Q: The target is Skp, a molecular chaperone from Bacteroidota. Its sequence is: MCIFPTNHFEIINAKKYLTMKKIILGLMVLSFQVGVAQKLAYIETDKIVEDMPEFQKANDEIDTQVKQWESEVEAKFQAVEQLYQEYVKNEPTFSREEKKAKQDEIFEVEKEAKDFREQIFGNEGQLKQLQETKIKPLQEKINAAAEKVGKENGYDYVFEKSPESSWIYTNPEHNISELVKAELGLNE

The binder is a nanobody that starts as: QVQLVESGGGLVQAGGSLRLSCAASRSDIRIYLMGWYRQAPGKQRELVADIFRNGIAFYADSVKGRFTIARDNAKNTAYLQMNSLKPEDTAVYYCNARKISFRGFELWGQGTQVTVSS

Predicted starting complex, target first:
Amino acid sequence: MCIFPTNHFEIINAKKYLTMKKIILGLMVLSFQVGVAQKLAYIETDKIVEDMPEFQKANDEIDTQVKQWESEVEAKFQAVEQLYQEYVKNEPTFSREEKKAKQDEIFEVEKEAKDFREQIFGNEGQLKQLQETKIKPLQEKINAAAEKVGKENGYDYVFEKSPESSWIYTNPEHNISELVKAELGLNE
Amino acid sequence: QVQLVESGGGLVQAGGSLRLSCAASRSDIRIYLMGWYRQAPGKQRELVADIFRNGIAFYADSVKGRFTIARDNAKNTAYLQMNSLKPEDTAVYYCNARKISFRGFELWGQGTQVTVSS
Repeated sequence: MCIFPTNHFEIINAKKYLTMKKIILGLMVLSFQVGVAQKLAYIETDKIVEDMPEFQKANDEIDTQVKQWESEVEAKFQAVEQLYQEYVKNEPTFSREEKKAKQDEIFEVEKEAKDFREQIFGNEGQLKQLQETKIKPLQEKINAAAEKVGKENGYDYVFEKSPESSWIYTNPEHNISELVKAELGLNE
Repeated sequence: QVQLVESGGGLVQAGGSLRLSCAASRSDIRIYLMGWYRQAPGKQRELVADIFRNGIAFYADSVKGRFTIARDNAKNTAYLQMNSLKPEDTAVYYCNARKISFRGFELWGQGTQVTVSS
């Protein structure tokens, strides 16, 4: 038992240990206080919009218009098929000039049908524009409500979580969708 | 999240047949315009066939008479039956779904390789 701990070397080492312990503790406290706390929230716009009274009406209007467009596309391609069947049936009786004229007619009617389909259902077509027109006023109401709720609750950012986005994890306590619904008058 | 899962691609000899399947998860394909597109190396992606919600199908001229698109709403799956395959049919084939409701969006599968050898 060689523990006469008051020799000069052990006292010096104890002071260095305490000094290092204070430095480590100070660094740990600084680490906890260095972070910039940004308050982040998100909303689930689809769930909010589904509770809005305007949602069902807008959906019904889009569905009605799309059914009409689908029927028009069908009618145009049925007309192409009918012309083609009549051509095949009567081709043996056509002159060279008559064959060419009928082929040109079929080509033009088919082009009209393809162009109409693209005009409606294409990437920049009328369906996409109709959907955007119907959603825009509801989205604007939700955005305004989300901005107000975010400001009142001290959030720095409010993000939209959608079915197309790829958030791996979102903390439910940062979901302000119910607060936004209350602001819009959609909750009890 | 809605996903499209393609299957049925592979290597086949000219004149052979393949059947591509596109299964949708977590959504009913009844609300979608379903389609197949293809992209050969160095070319733009092109429509091969699509099928409307009412069952009317449209085909590119290059495949008409050889390919058949179908939808099976009960199995939540779209199909592309490819017969009389030619080397020029070699491409990556993509399933596409366009939602036709209030908040419409477009989904793409990851693609399946179809290779037709001479």

Where does it sit?

A: On a largely helical surface that mixes hydrophobic and charged side chains. All structures and binding outcomes here are computed, not measured. Numbering runs sequentially along each chain, without an antibody scheme.

Q: In the binder's CDR3, R103 forms salt bridges with target D46 and E160 and rests on I135, while G104 grazes target Q131. What should R103N/G104S do to engagement?

A: It is predicted to weaken, so the starting design remains the reference. No reliable pose emerges. Lost charge pairing or glycine flexibility could contribute, but the edits aren't separated.

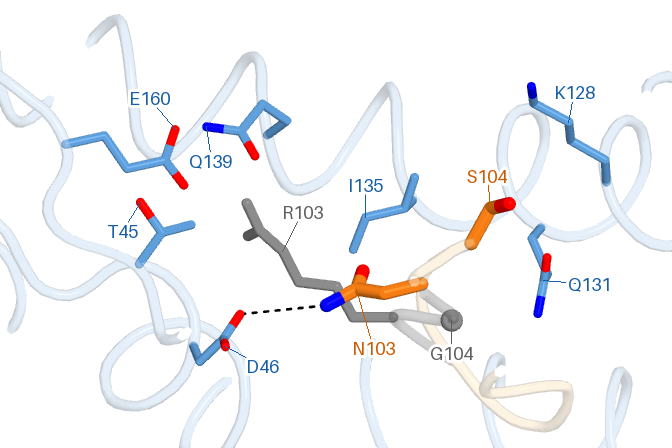
R103N/G104S near target D46, Q131 and E160, with old side chains gray, new ones orange and target residues blue. In every panel, a dashed line is a polar contact in that particular model; the description keeps to bonds found in a majority of the models.

Q: F52 in CDR2 lies against target E70, R117 and F121. F102 in CDR3 nestles among target residues including V49, F55, I135 and L138. What happens with F52K/F102Y?

A: Predicted binding drops sharply, and the mutant cannot be placed confidently. Lysine near target R117 may be repelled, though either edit could be responsible.

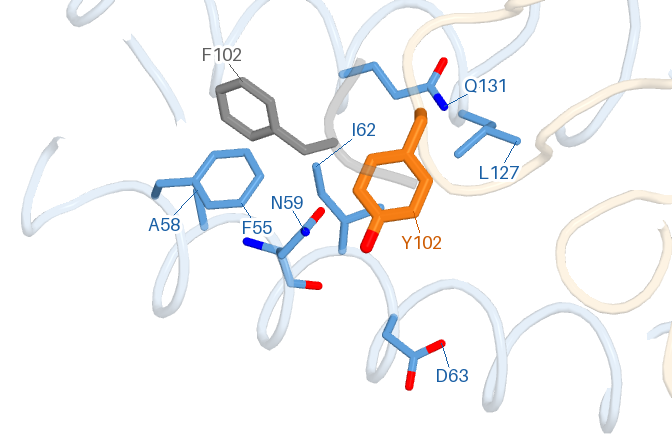
F102Y laid onto the earlier pose, near target F55, N59 and I62.

Q: L33 in CDR1 only brushes target F121. Does L33V bind more tightly than the reference?

A: No, modelled binding is far weaker, with no dependable pose. So light a contact doesn't explain so large a loss.

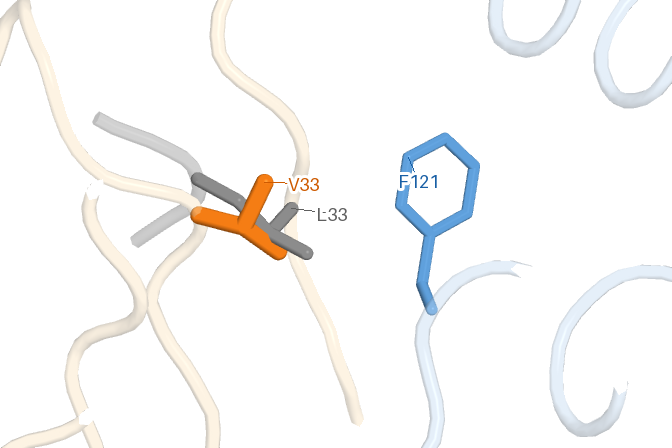
L33V beside target F121.

Q: Binder G104 just reaches target Q131. Would G104P compromise the hold?

A: Unlikely; the predicted hold is about the same, and the reference stays. Proline still grazes Q131. Binder V2 and K99 gain contacts with target E164, perhaps offsetting lost backbone hydrogen bonds to target Q131 and N59.

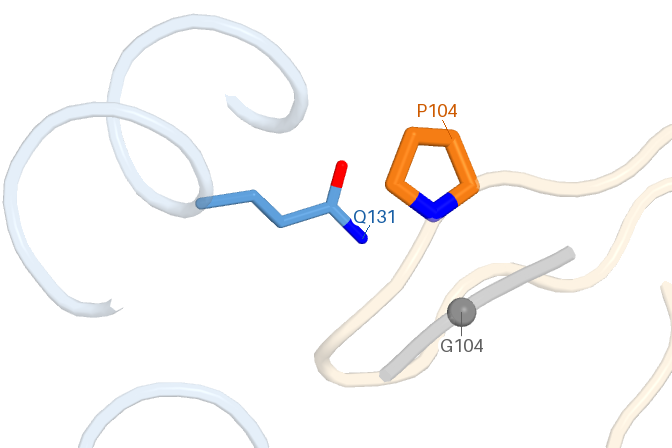
G104P beside target Q131.

Q: F52N/F102S replaces the binder's rings against target F121 and F55, respectively. Would this mutant lose grip?

A: Yes, its computed grip loosens greatly, and its placement is uncertain. Small polar side chains probably cover these hydrophobic patches poorly.

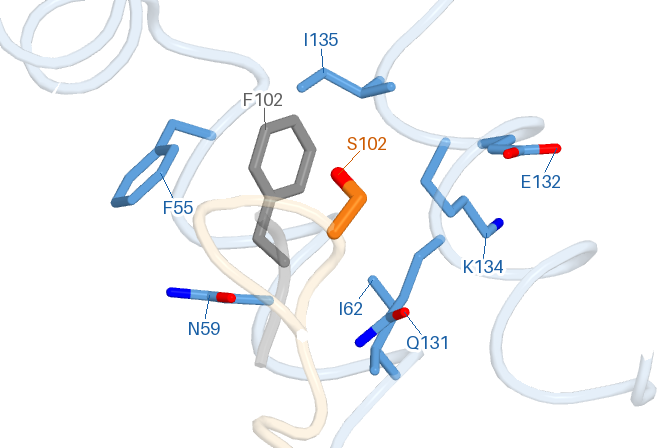
F102S laid onto the earlier pose, near target F55, I62 and I135.

Q: R98 in CDR3 hydrogen-bonds to the backbone of target F121 and sits near target R117. Is R98Y predicted to bind more strongly?

A: Yes, it appears to, and it becomes the reference. Tyrosine lies against target L127, K128 and Q131 and hydrogen-bonds to Q131, as does the backbone of binder I100. The likely benefit is added packing with less repulsion between positive charges.

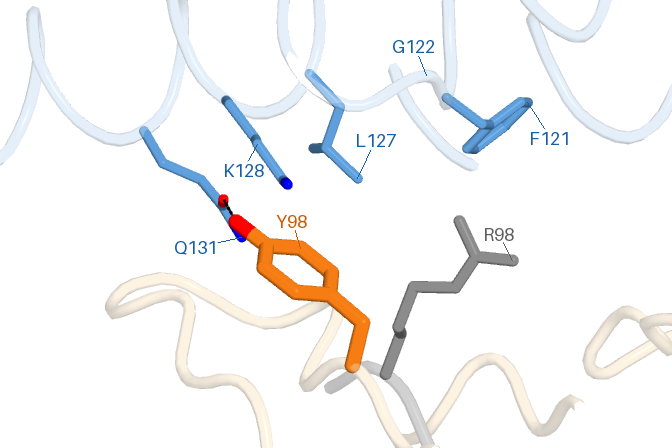
R98Y among target F121, L127, K128 and Q131.

Q: Y98L/F102Y changes that tyrosine and the binder's ring among target V49, F55 and L138. What is the expected effect on engagement?

A: Weaker engagement is predicted. Leucine keeps only target L127, while Y102 packs against just F55 and I135, with a backbone hydrogen bond to target N59. Thinner packing at either position may explain it.

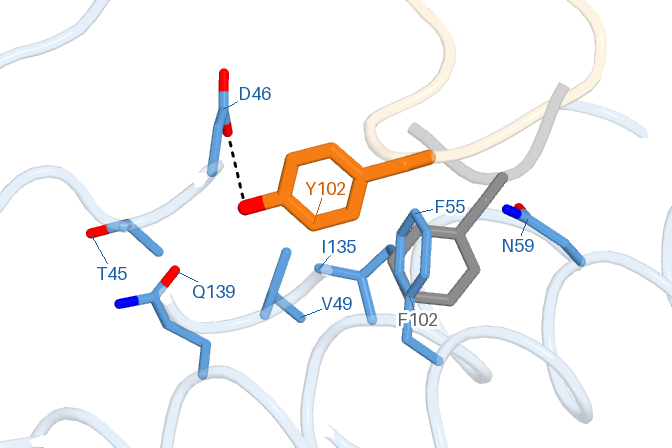
F102Y near target V49, F55, N59 and I135.

Q: In CDR2, F52 touches target V73, R117 and F121, and F58 touches V73, F77, K114 and R117. Binder F102 occupies the target's F55 patch. What happens with F52S/F58Y/F102L?

A: Computed binding falls steeply, leaving no trustworthy pose. Removing aromatic rings may cost too much packing, but no single edit can be blamed.

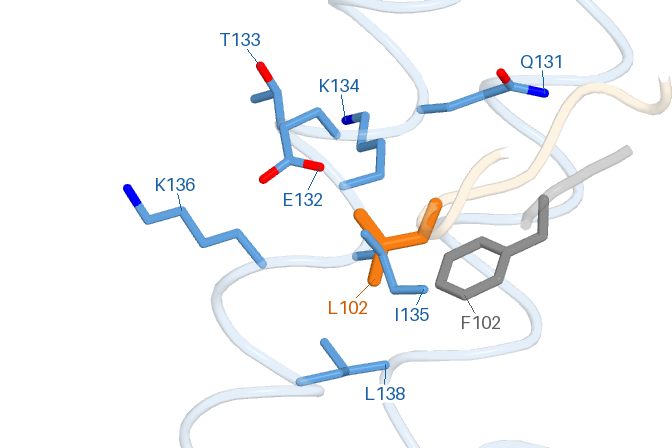
F102L laid onto the earlier pose, near target K134, I135 and L138.

Q: F105 in CDR3 leans on target E164. Does F105P bind more tightly?

A: No, it is predicted to bind far more weakly, with no settled pose. Proline removes the aromatic ring and restricts the backbone, possibly distorting the loop.

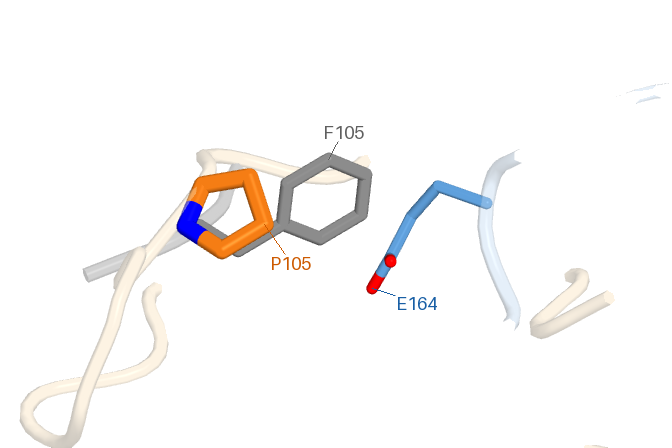
F105P beside target E164.

Q: In CDR3, I100 touches target V66, and both I100 and S101 make backbone hydrogen bonds to target Q131. Would I100N/S101G compromise the hold?

A: Unlikely; the modelled hold tightens greatly, making this the reference. The pose shifts, and both new residues only skim the target. Binder R30 and Y32 now meet target D63 and V66, respectively, although binder Y98 loses L127 and Q131. The pair may let the loop settle so that CDR1 can engage.

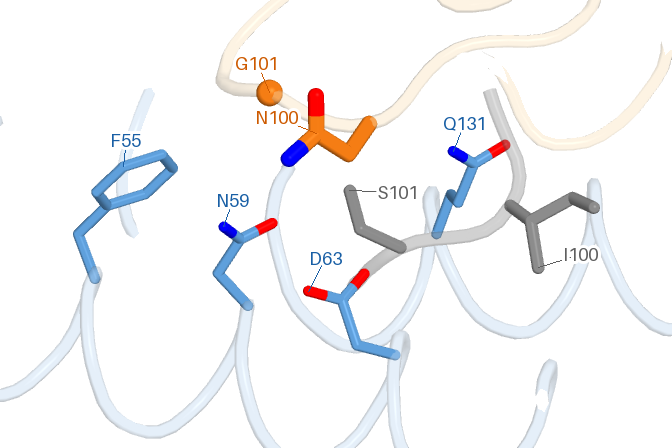
I100N/S101G near target F55, N59, D63 and Q131, with the old binder laid onto the new pose.

Q: Binder R103 now lies against target E160 in a salt bridge. Would R103N alone loosen the grip?

A: No, the predicted grip is about the same, and the reference is unchanged. Asparagine scarcely reaches target Q139 and E160, suggesting the salt bridge is dispensable in this pose.

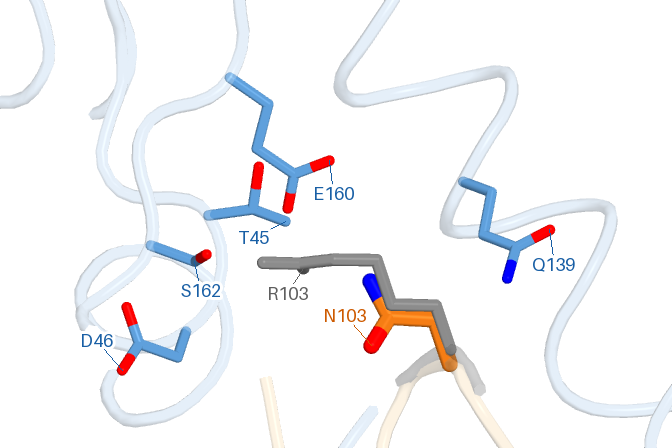
R103N near target D46, Q139 and E160.

Q: Y32 in CDR1 contacts target I62, D63, V66 and L127, hydrogen-bonding to D63. D50 in CDR2 pairs with target R117. Is Y32F/D50K predicted to bind more strongly?

A: No, far more weakly, and in a different pose. F32 has no stable contact, while K50 meets target Y84 and E110. Reversing the charge beside R117 may displace the binder, though the missing hydroxyl could matter too.

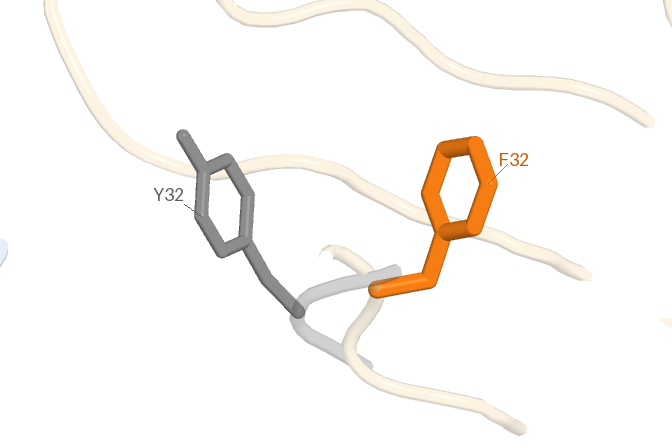
Y32F with the old binder laid onto the new pose and no target residue close enough to draw.

Q: With binder Y32 bonded to target D63 and binder R103 paired with target E160, what should Y32F/R103P do to engagement?

A: Much weaker engagement is expected. F32 still touches target I62, D63 and V66 but lacks the hydrogen bond. P103 makes no lasting contact, and neighbouring F102 loses target L138 and its backbone bond to Q139. Both the lost hydroxyl and a constrained loop are plausible causes.

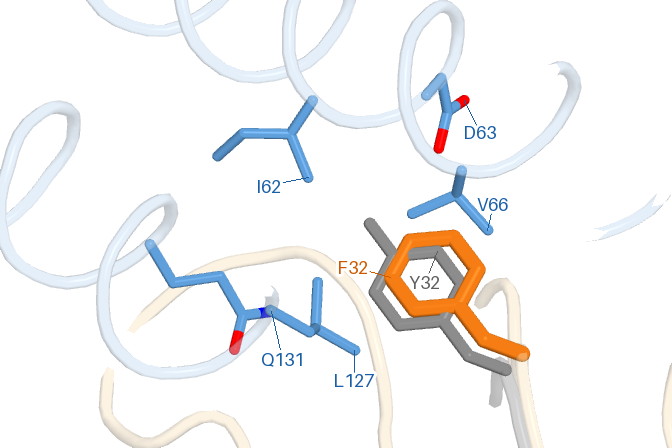
Y32F among target I62, D63, V66 and L127.

Q: Binder L33 rests on target F121, I56 in CDR2 on target V73, E74 and F77, and binder F105 on target Q131 and I135. What happens with L33W/I56V/F105Y?

A: Predicted binding decreases greatly. Tryptophan reaches target V66, F121 and L127 and hydrogen-bonds to E70, but V56 keeps only E74, and Y105 merely grazes Q131. Binder R30 and Y32 lose their packing on target D63 and V66. Those losses may outweigh the new contacts.

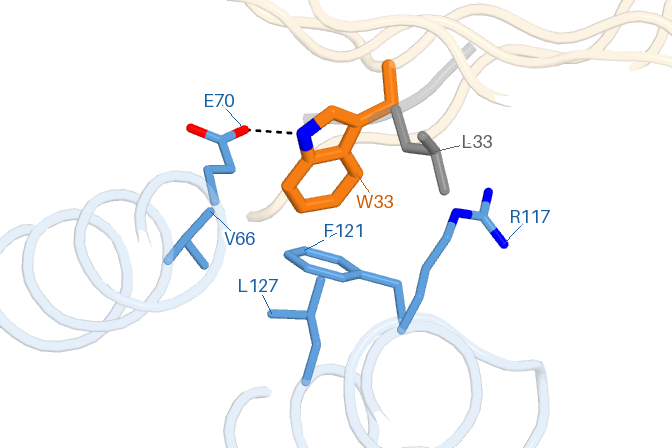
L33W among target V66, E70, F121 and L127.

Q: Binder F52 contacts target V73, R117 and F121. Binder F102 sits among target T45, V49, F55, I135, L138, Q139 and I142, and binder R103 pairs with E160. Does F52L/F102Y/R103N bind more tightly?

A: Yes, it is predicted to, and it becomes the reference. L52 retains target R117 and F121. Y102 keeps its pocket apart from I135 and L138, along with the backbone bond to Q139, and N103 hydrogen-bonds to E160. Binder R53, I56 and Y98 gain contacts, while binder F58 and D61 lose target K114. The gain may reflect a better overall fit, and can't be assigned to one edit.

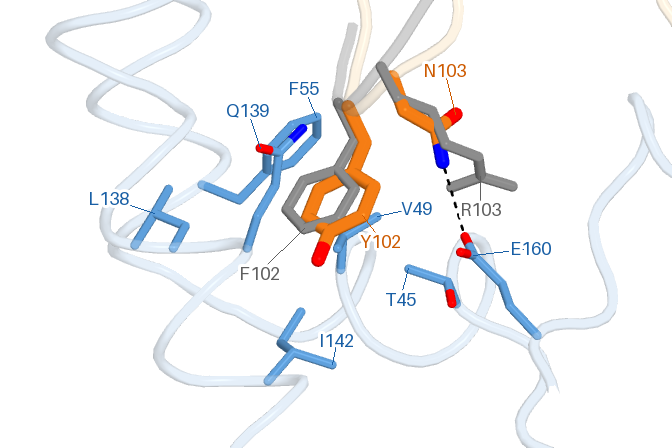
F102Y/R103N near target V49, F55, Q139 and E160.

Q: Binder N100 lightly touches target N59 and Q131. Would N100F compromise the hold?

A: Yes, the computed hold weakens. Phenylalanine packs against target I62, D63, V66 and L127, but binder R30 loses its salt bridge to D63, and binder Y32 loses V66. A bulky residue here probably competes with CDR1 for the same surface.

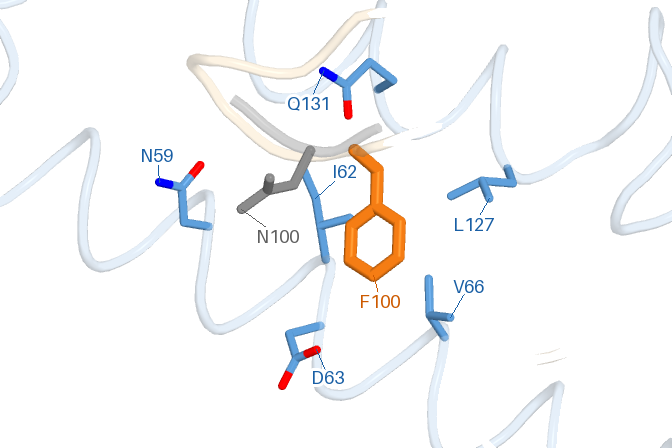
N100F among target I62, D63, V66 and L127.

Q: Which design comes out best overall?

A: The one carrying F52L/R98Y/I100N/S101G/F102Y/R103N, with a confidently modelled interface and far better predicted binding than the start: QVQLVESGGGLVQAGGSLRLSCAASRSDIRIYLMGWYRQAPGKQRELVADILRNGIAFYADSVKGRFTIARDNAKNTAYLQMNSLKPEDTAVYYCNAYKNGYNGFELWGQGTQVTVSS

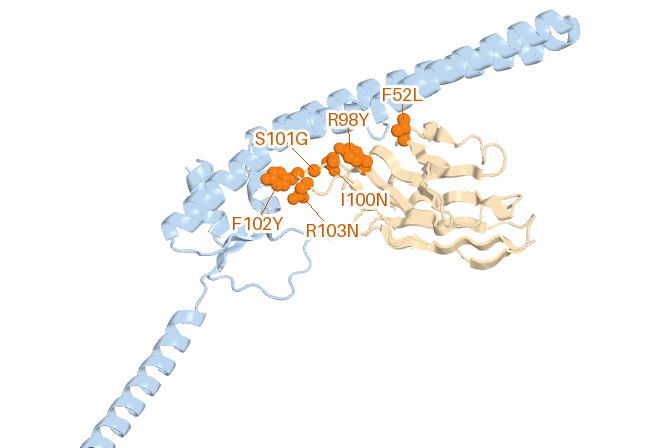
The whole final complex, with the target pale blue, the binder pale orange and side chains that differ from the start as orange spheres.

Q: What does this target want from a binder?

A: In CDR3, the predictions favor tyrosine at 98 against target L127, K128 and Q131, and the compact pair N100 and G101. They place an aromatic ring at 102 against target V49, F55 and I142, with tyrosine succeeding only alongside other edits after the pose shifts. In that pose, binder 103 needs no positive charge, and binder F105 covers target Q131 and I135.

In CDR1 and CDR2, the favored design matches charges: binder R30 and R53 face target D63, R53 also reaches E70, and binder D50 pairs with target R117. Binder Y32, L52 and I56 supply packing against target V66, F121 and F77, respectively.

The predictions disfavor valine at binder 33, phenylalanine at 100 and proline at 105. Polar residues at 52, lysine at 50 and phenylalanine at 32 also look risky, though they appear only in combinations. Extra contacts at one position seem a poor trade when they displace a neighbouring loop.